Target, (4S)-4-hydroxy-5-phosphonooxypentane-2,3-dione isomerase from Pseudomonadota: MPNLVLVVNVTVNPEHTEALKPAMLENAANSVKEDGCLQFDVIQSQDDENTFLFYEVYIDADALASHRETPHFLKYWNMMQELGDGVKRTAQLHDLIS

Starting nanobody (VHH): QGQLVESGGGLVQPGGSLRLSCADAGDGFAAYPMAWYRQAPGKERELVARIIGGTPTYYADFVKGRFTISRDNAKSTLYLQMNSLKPEDTAMYYCARGLFAFSIEDYDYWGQGTRVTVSA

A model of the two together, with the target as the first chain:
């Protein structure tokens, strides 16, 4: 079965970007330590420093579910929840076909 | 059309209990945040409870400790245990799932609903 890829687009209100970036990086750094997380890149747009893309690769759906139960994910998730309209996100799942 | 089917609703007296179930016939159940919403006649749908992974992350203020959201990934089923039911809990209850769980627009799939009526 192919690995799963989650692509997340994040747009942050400018007043929040510098505070949120360390949280994005902390979540990414801890996520790659999970047995089931193969890659977690935090990508910042060259055209808009307040726009980010996360490229996340998991071995399967159970690995993604396990990721969402970790303390580092929940810490980041709670921070995003507190910002409300100050951050916008979209995401799609893909199969890694290479 | 949804792959989510709610059950367990019905008529119950004030103070009674019900357990709602939401069966997900789709693949990958474990990966999806899920929620229960309710809609009383003439009102908008409102979030009741939300779960991410195995962790409940939200209960509405009107719940006041009376409801518990849970899931069983082996059975691909979401639950809402409802205790100490009140007449104001009367509503159609819907389960929902999506990749994110911050707002009602984040849920991609919705069940058809199960009706809960609390009256003597």
């Amino acid at each position: 079965m192919p690995n799963l890829v989650l692509v997340v687009n994040v747009t942050v209100n400018p007043e929040h970007t510098e505070a949120l970036k360390p949280a994005m990086l902390e979540n990414a750094a801890n996520s790659v330590k999970e047995d089931g997380c193969l890659q977690f890149d935090v990508i910042q747009s060259q055209d808009d420093e307040n726009t980010f893309l996360f490229y996340e690769v998991y071995i399967d759906a159970d690995a993604l579910a396990s990721h969402r139960e970790t303390p580092h994910f929940l810490k980041y998730w709670n921070m995003m929840q507190e910002l409300g309209d100050g951050v916008k996100r979209t995401a799609q799942l893909h199969d890694l076909i290479s | 059309q949804g792959q989510l089917v709610e059950s367990g609703g019905g008529l119950v007296q004030p103070g009674g209990s019900l357990r709602l179930s939401c069966a997900d016939a789709g693949d990958g159940f474990a990966a999806y945040p899920m929620a229960w919403y309710r809609q009383a006649p003439g009102k908008e749908r409102e979030l009741v409870a939300r779960i991410i992974g195995g962790t409940p992350t939200y209960y509405a203020d009107f719940v006041k400790g009376r409801f518990t959201i849970s899931r069983d990934n082996a059975k691909s089923t979401l639950y809402l245990q409802m205790n100490s039911l009140k007449p104001e809990d009367t509503a159609m209850y819907y389960c929902a799932r999506g990749l994110f769980a911050f707002s009602i627009e984040d849920y991609d799939y919705w069940g058809q609903g199960t009706r809960v009526t609390v009256s003597a």

The site combines a helical surface, including target Arg68, Glu69 and Trp77, with strand residues such as Arg89 to Leu93. The binder's CDR1 lies against target Arg68, CDR2 meets Glu69 and Trp77, and CDR3 spans strands and helices. Numbering is sequential along each chain and follows no antibody scheme.

All structures and outcomes are computed predictions, and real binding may differ. Each mutant is compared with the template, the best design so far.

## Mutant 1: p.Ala30Val

In CDR1, p.Ala30Val is predicted to be neutral and is not kept. Alanine only grazes target Asp62 and Ala65. The mutant cannot be placed reliably, so its contacts offer no explanation.

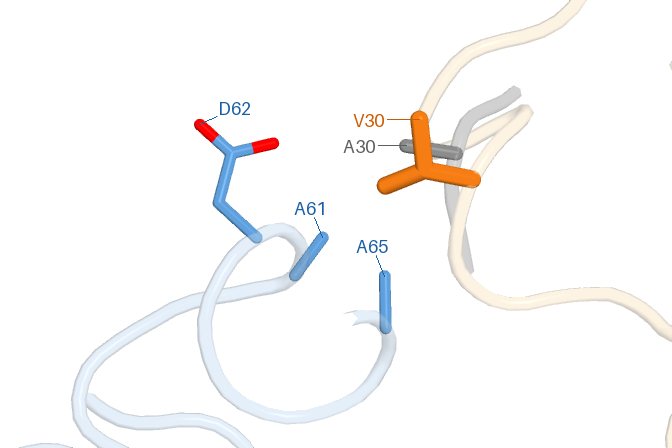
Binder p.Ala30Val near target Ala61, Asp62 and Ala65, with the old side chain gray, the new one orange and target residues blue. Only one of the repeated predictions is pictured each time, with dashes for its possible hydrogen bonds; the text counts only contacts that most of the models share.

## Mutant 2: p.Ala31Ile

The neighboring p.Ala31Ile is level with the template by the score and is set aside. Isoleucine keeps alanine's packing on target Leu64 and backbone hydrogen bond to Arg68, and adds Ala61 and Ala65. Binder Ile52 gains target Leu74, but binder Gly54 loses its backbone bond to target Glu69, possibly offsetting the gains.

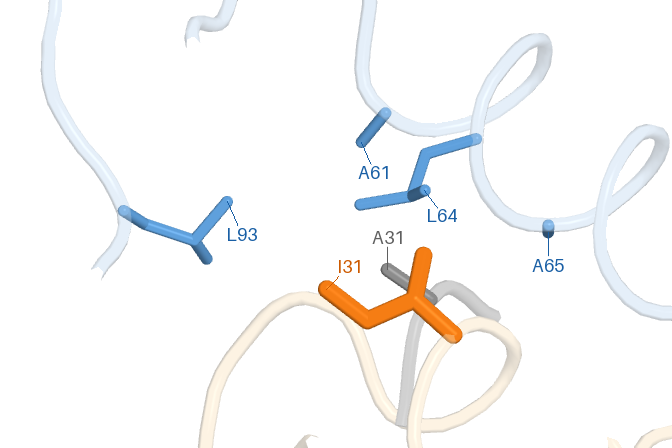
Binder p.Ala31Ile with target Ala61, Leu64, Ala65 and Leu93.

## Mutant 3: p.Pro56Ile

In CDR2, p.Pro56Ile is superior by the score and becomes the template. Proline has no consistent partner, whereas isoleucine rests on target Glu69 and Leu74, plausibly burying more nonpolar surface. Binder Thr55 also gains a backbone hydrogen bond to target Glu69, and binder Ala30 and Ala31 settle against target Ala61.

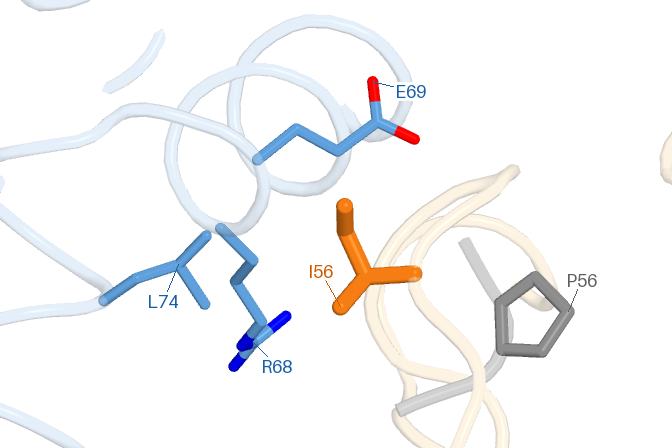
Binder p.Pro56Ile with target Arg68, Glu69 and Leu74, the old binder overlaid on the new pose.

## Mutant 4: p.Asp106Trp

The CDR3 mutation p.Asp106Trp is predicted to be strongly deleterious. Aspartate forms a salt bridge with target Arg89, which a bulky, uncharged indole cannot reproduce. That loss may be why no dependable pose emerges.

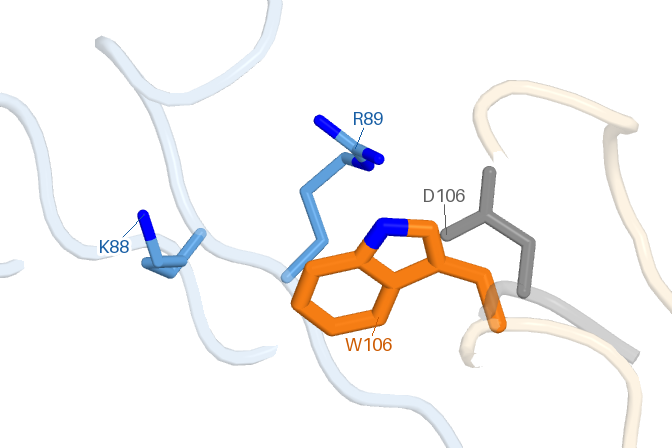
Binder p.Asp106Trp overlaid on the template's pose, with target Lys88 and Arg89.

## Mutant 5: p.Ala30Leu

By the score, p.Ala30Leu is inferior to the template. Alanine's packing against target Ala61 gives way to glancing contact with Asp62 and Ala65, and binder Tyr58 loses target Trp77. The longer side chain seems to fit this spot less well.

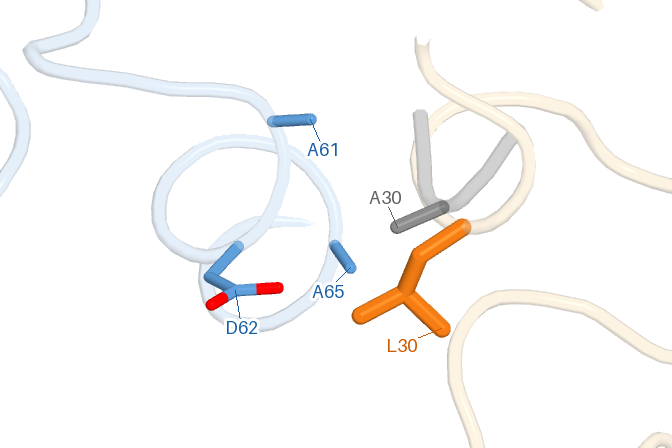
Binder p.Ala30Leu with target Ala61, Asp62 and Ala65.

## Mutant 6: p.Gly53Arg

In CDR2, p.Gly53Arg is far inferior by the score. Glycine lies just within reach of target Ala65, Arg68 and Glu69, and the mutant has no trustworthy placement. There is probably too little room for a long side chain.

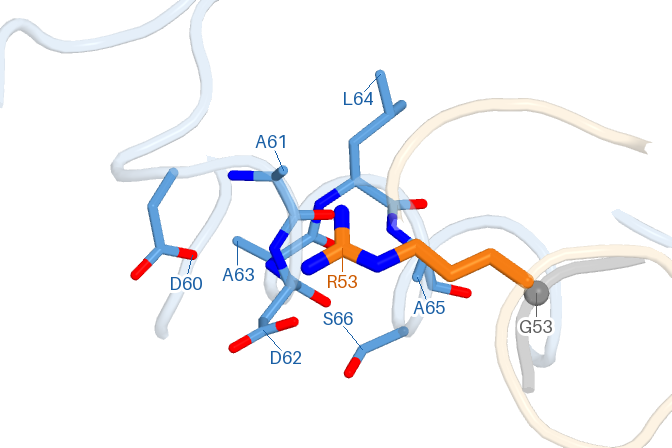
Binder p.Gly53Arg overlaid on the template's pose, with target Asp60 through Ser66.

## Mutant 7: p.Pro33Glu

A neutral effect is predicted for p.Pro33Glu in CDR1, and the template stands. Glutamate keeps proline's packing on target Arg68 and adds a salt bridge to it. Binder Phe100 meanwhile trades target Thr90 and Ala91 for Trp77 and Met80, so the charge pair comes with rearrangement and no net benefit.

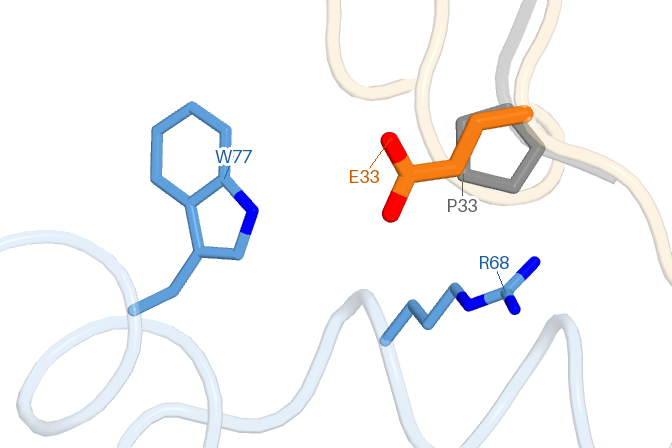
Binder p.Pro33Glu with target Arg68 and Trp77.

## Mutant 8: p.Ile56Phe

The p.Ile56Phe mutant is much inferior by the score. Isoleucine fits against target Glu69 and Leu74, while phenylalanine leaves the pose uncertain. Both are hydrophobic, which suggests that size and shape matter here.

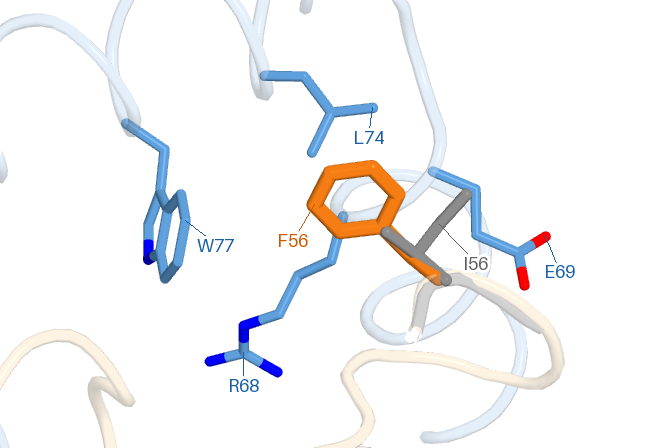
Binder p.Ile56Phe overlaid on the template's pose, with target Arg68, Glu69, Leu74 and Trp77.

## Mutant 9: p.Ile52Arg

Also in CDR2, p.Ile52Arg is predicted to be highly deleterious. Isoleucine lies against target Arg68 and Trp77, and the mutant yields no reliable complex. Replacing nonpolar packing with a positive charge beside that arginine is a likely cause.

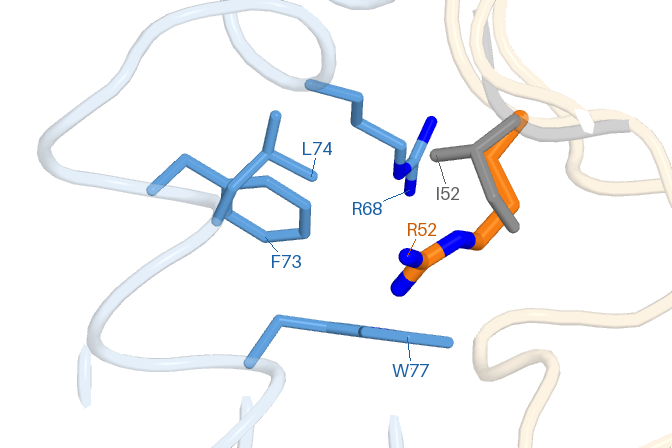
Binder p.Ile52Arg overlaid on the template's pose, with target Arg68, Phe73, Leu74 and Trp77.

## Mutant 10: p.Phe102Gly

In CDR3, p.Phe102Gly is predicted to be neutral and is not adopted. The ring covers target Trp77, Met80, Gln81 and Arg89, whereas glycine merely brushes Gln81. The contacts do not explain why this loss is tolerated.

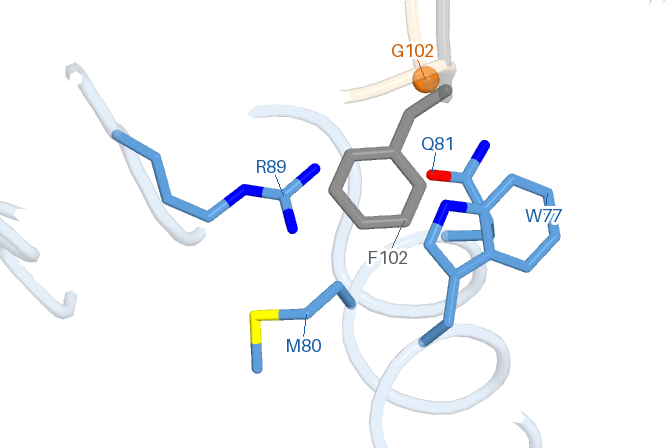
Binder p.Phe102Gly with target Trp77, Met80, Gln81 and Arg89.

## Mutant 11: p.Tyr32Ala

The CDR1 mutation p.Tyr32Ala is far inferior by the score. Tyrosine only skims target Arg68 and Leu93 in this template, yet the alanine mutant cannot be positioned with confidence. The ring may support the loop's shape.

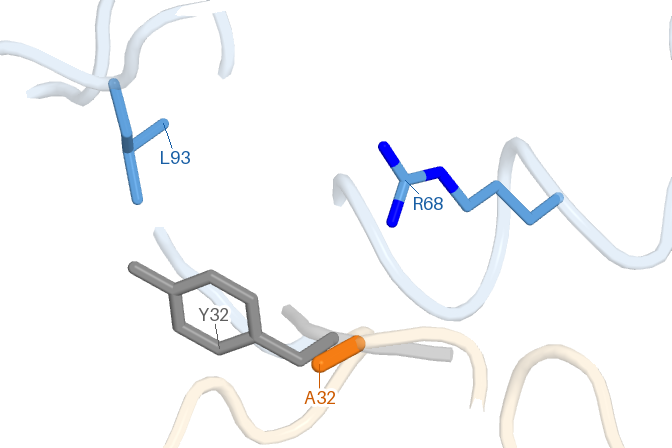
Binder p.Tyr32Ala with target Arg68 and Leu93.

## Mutant 12: p.Pro33Val

With p.Pro33Val the score is essentially unchanged, and the template stays. Proline's packing on target Arg68 becomes marginal contact with Arg68 and Trp77. Binder Phe100 gains target Trp77, perhaps compensating as binder Arg50 and Tyr58 lose it and binder Ala31 loses target Ala61.

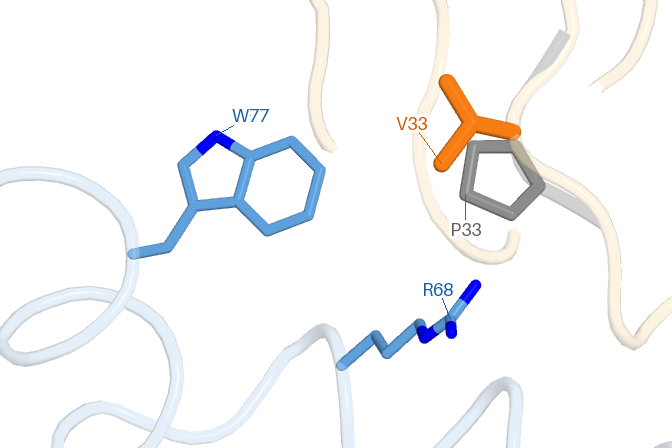
Binder p.Pro33Val with target Arg68 and Trp77.

## Mutant 13: p.Pro33Phe

At the same position, p.Pro33Phe is predicted to be beneficial and joins Ile56 in the template. Phenylalanine packs against both target Arg68 and Trp77, which proline, glutamate and valine do not achieve. An aromatic face suits guanidinium and indole groups, which may explain the gain. Binder Ala101 also reaches target Trp77, although binder Arg50 and Tyr58 leave it and binder Leu99 loses target Leu6.

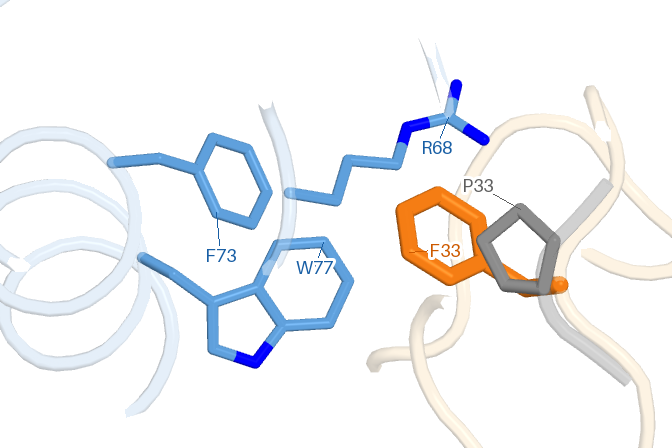
Binder p.Pro33Phe with target Arg68, Phe73 and Trp77.

## Mutant 14: p.Gly54Lys

The CDR2 mutation p.Gly54Lys is superior by the score and is carried forward. Lysine retains glycine's backbone hydrogen bond to target Glu69. It adds a salt bridge with target Asp62, a hydrogen bond to Ser66 and packing along Ala65 and Glu69. A long chain with a positive tip appears well matched to this acidic helix.

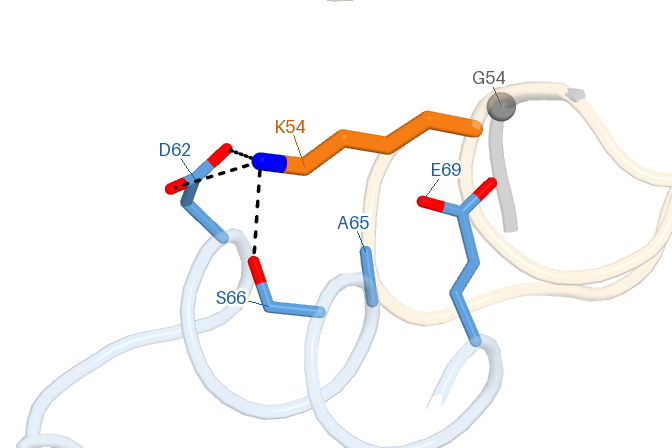
Binder p.Gly54Lys with target Asp62, Ala65, Ser66 and Glu69.

## Mutant 15: p.Ala31Ile

On the present template, p.Ala31Ile is predicted to be strongly deleterious. Isoleucine keeps the backbone bond to target Arg68 and adds packing on Ala61, Leu64 and Leu93, while binder Leu99 gains a backbone bond to target Arg68. However, binder Ala30, Tyr32 and Lys54 lose their links to target Ala61, Leu93 and Asp62, respectively. A previously neutral mutation may thus become costly by displacing contacts such as the newer salt bridge.

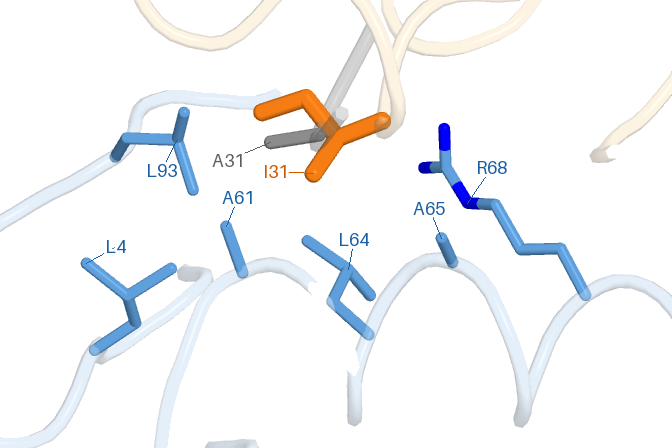
Binder p.Ala31Ile with target Leu4, Ala61, Leu64, Ala65, Arg68 and Leu93.

## Mutant 16: p.Phe33Asp

By the score, p.Phe33Asp is greatly inferior. A salt bridge with target Arg68 replaces the ring's packing on Arg68 and Trp77. Binder Ala101 loses target Trp77, binder Arg50 loses its hydrogen bond to target Gln81, and binder Phe100 shifts its contacts. Charge pairing seems a poor substitute for aromatic packing here.

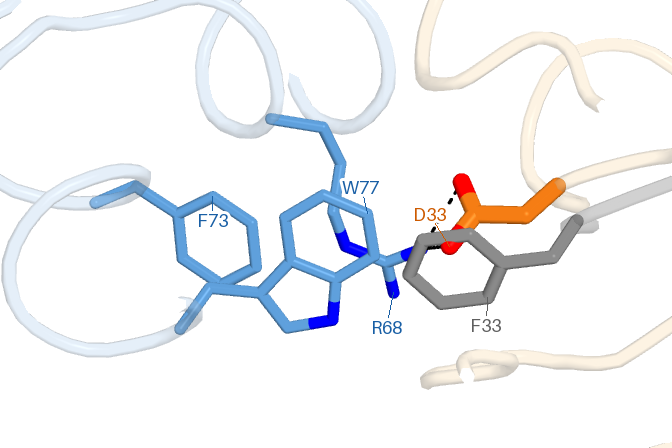
Binder p.Phe33Asp with target Arg68, Phe73 and Trp77.

## Mutant 17: p.Gly53Tyr

A large deleterious effect is predicted for p.Gly53Tyr. Glycine lightly touches target Ala65, Arg68 and Glu69, and tyrosine gives no credible pose. The similar result with arginine points to crowding or a need for glycine's backbone flexibility.

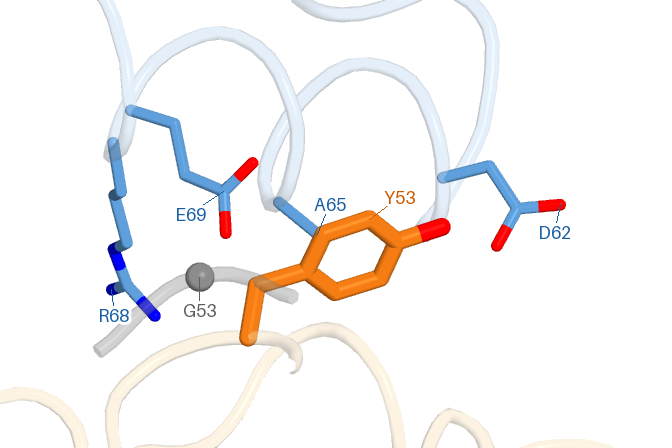
Binder p.Gly53Tyr with target Asp62, Ala65, Arg68 and Glu69.

## Mutant 18: p.Leu99Pro

In CDR3, p.Leu99Pro is far inferior by the score. Leucine lies along target Ala91, Gln92 and Leu93, while proline drops Gln92 and gains a backbone hydrogen bond to Arg68. Binder Arg50, Phe100 and Ala101 lose target Gln81, Val8 and Trp77, respectively, suggesting that the rigid residue distorts the loop.

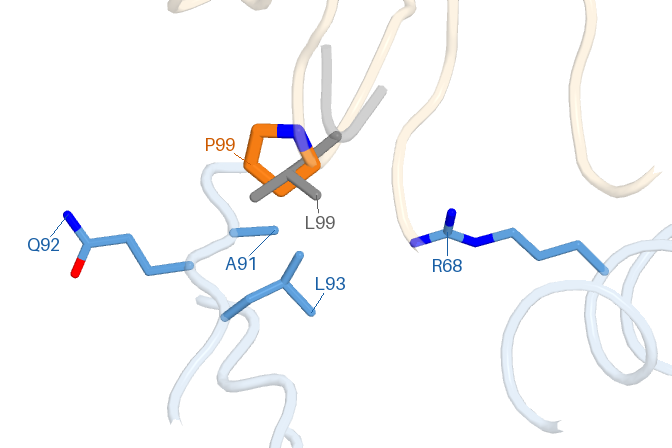
Binder p.Leu99Pro with target Arg68, Ala91, Gln92 and Leu93.

## Mutant 19: p.Tyr32His

The mutation p.Tyr32His is predicted to be neutral and is not retained. Tyrosine now rests on target Leu93, whereas histidine only grazes Arg68 and Leu93. Together with the alanine result, this suggests that having a ring matters more than its direct contacts.

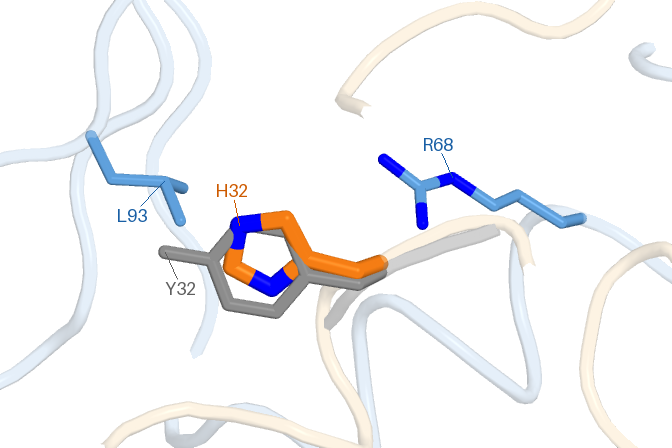
Binder p.Tyr32His with target Arg68 and Leu93.

## Final design and target preferences

The best design carries p.Pro33Phe, p.Gly54Lys and p.Pro56Ile. It is far superior to the start by the score, and its interface is predicted with confidence.

Final sequence: QGQLVESGGGLVQPGGSLRLSCADAGDGFAAYFMAWYRQAPGKERELVARIIGKTITYYADFVKGRFTISRDNAKSTLYLQMNSLKPEDTAMYYCARGLFAFSIEDYDYWGQGTRVTVSA

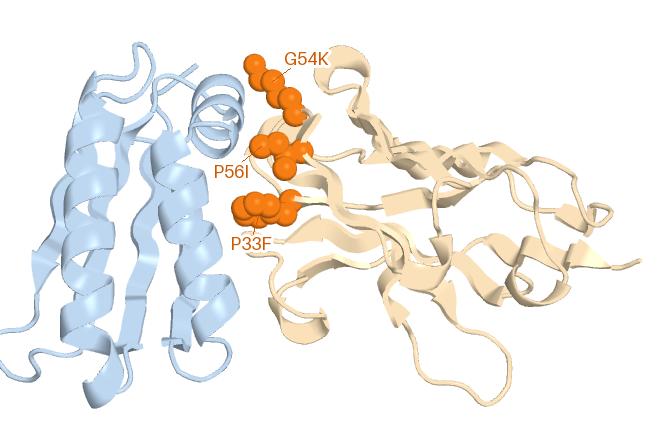
The final complex, with the target pale blue, the binder pale orange and side chains that differ from the start as orange spheres.

On the helices, the predictions favor an aromatic ring at binder position 33 against target Arg68 and Trp77, supported by a nonpolar residue at 52. They also favor lysine at binder position 54, reaching target Asp62, and a branched aliphatic residue at 56 against target Glu69 and Leu74. On the strands, they support keeping the hydrophobic binder residues Leu99 and Phe100, with an acid at 106 for target Arg89. Binder position 32 appears to need a ring, whereas the ring at 102 is dispensable despite its broad contact.

The predictions also favor leaving binder positions 30, 31 and 53 small, and avoiding aspartate at 33, arginine at 52, phenylalanine at 56 and proline at 99. Added contacts alone do not ensure better predicted binding, and a mutation tolerated on one template can be costly on another.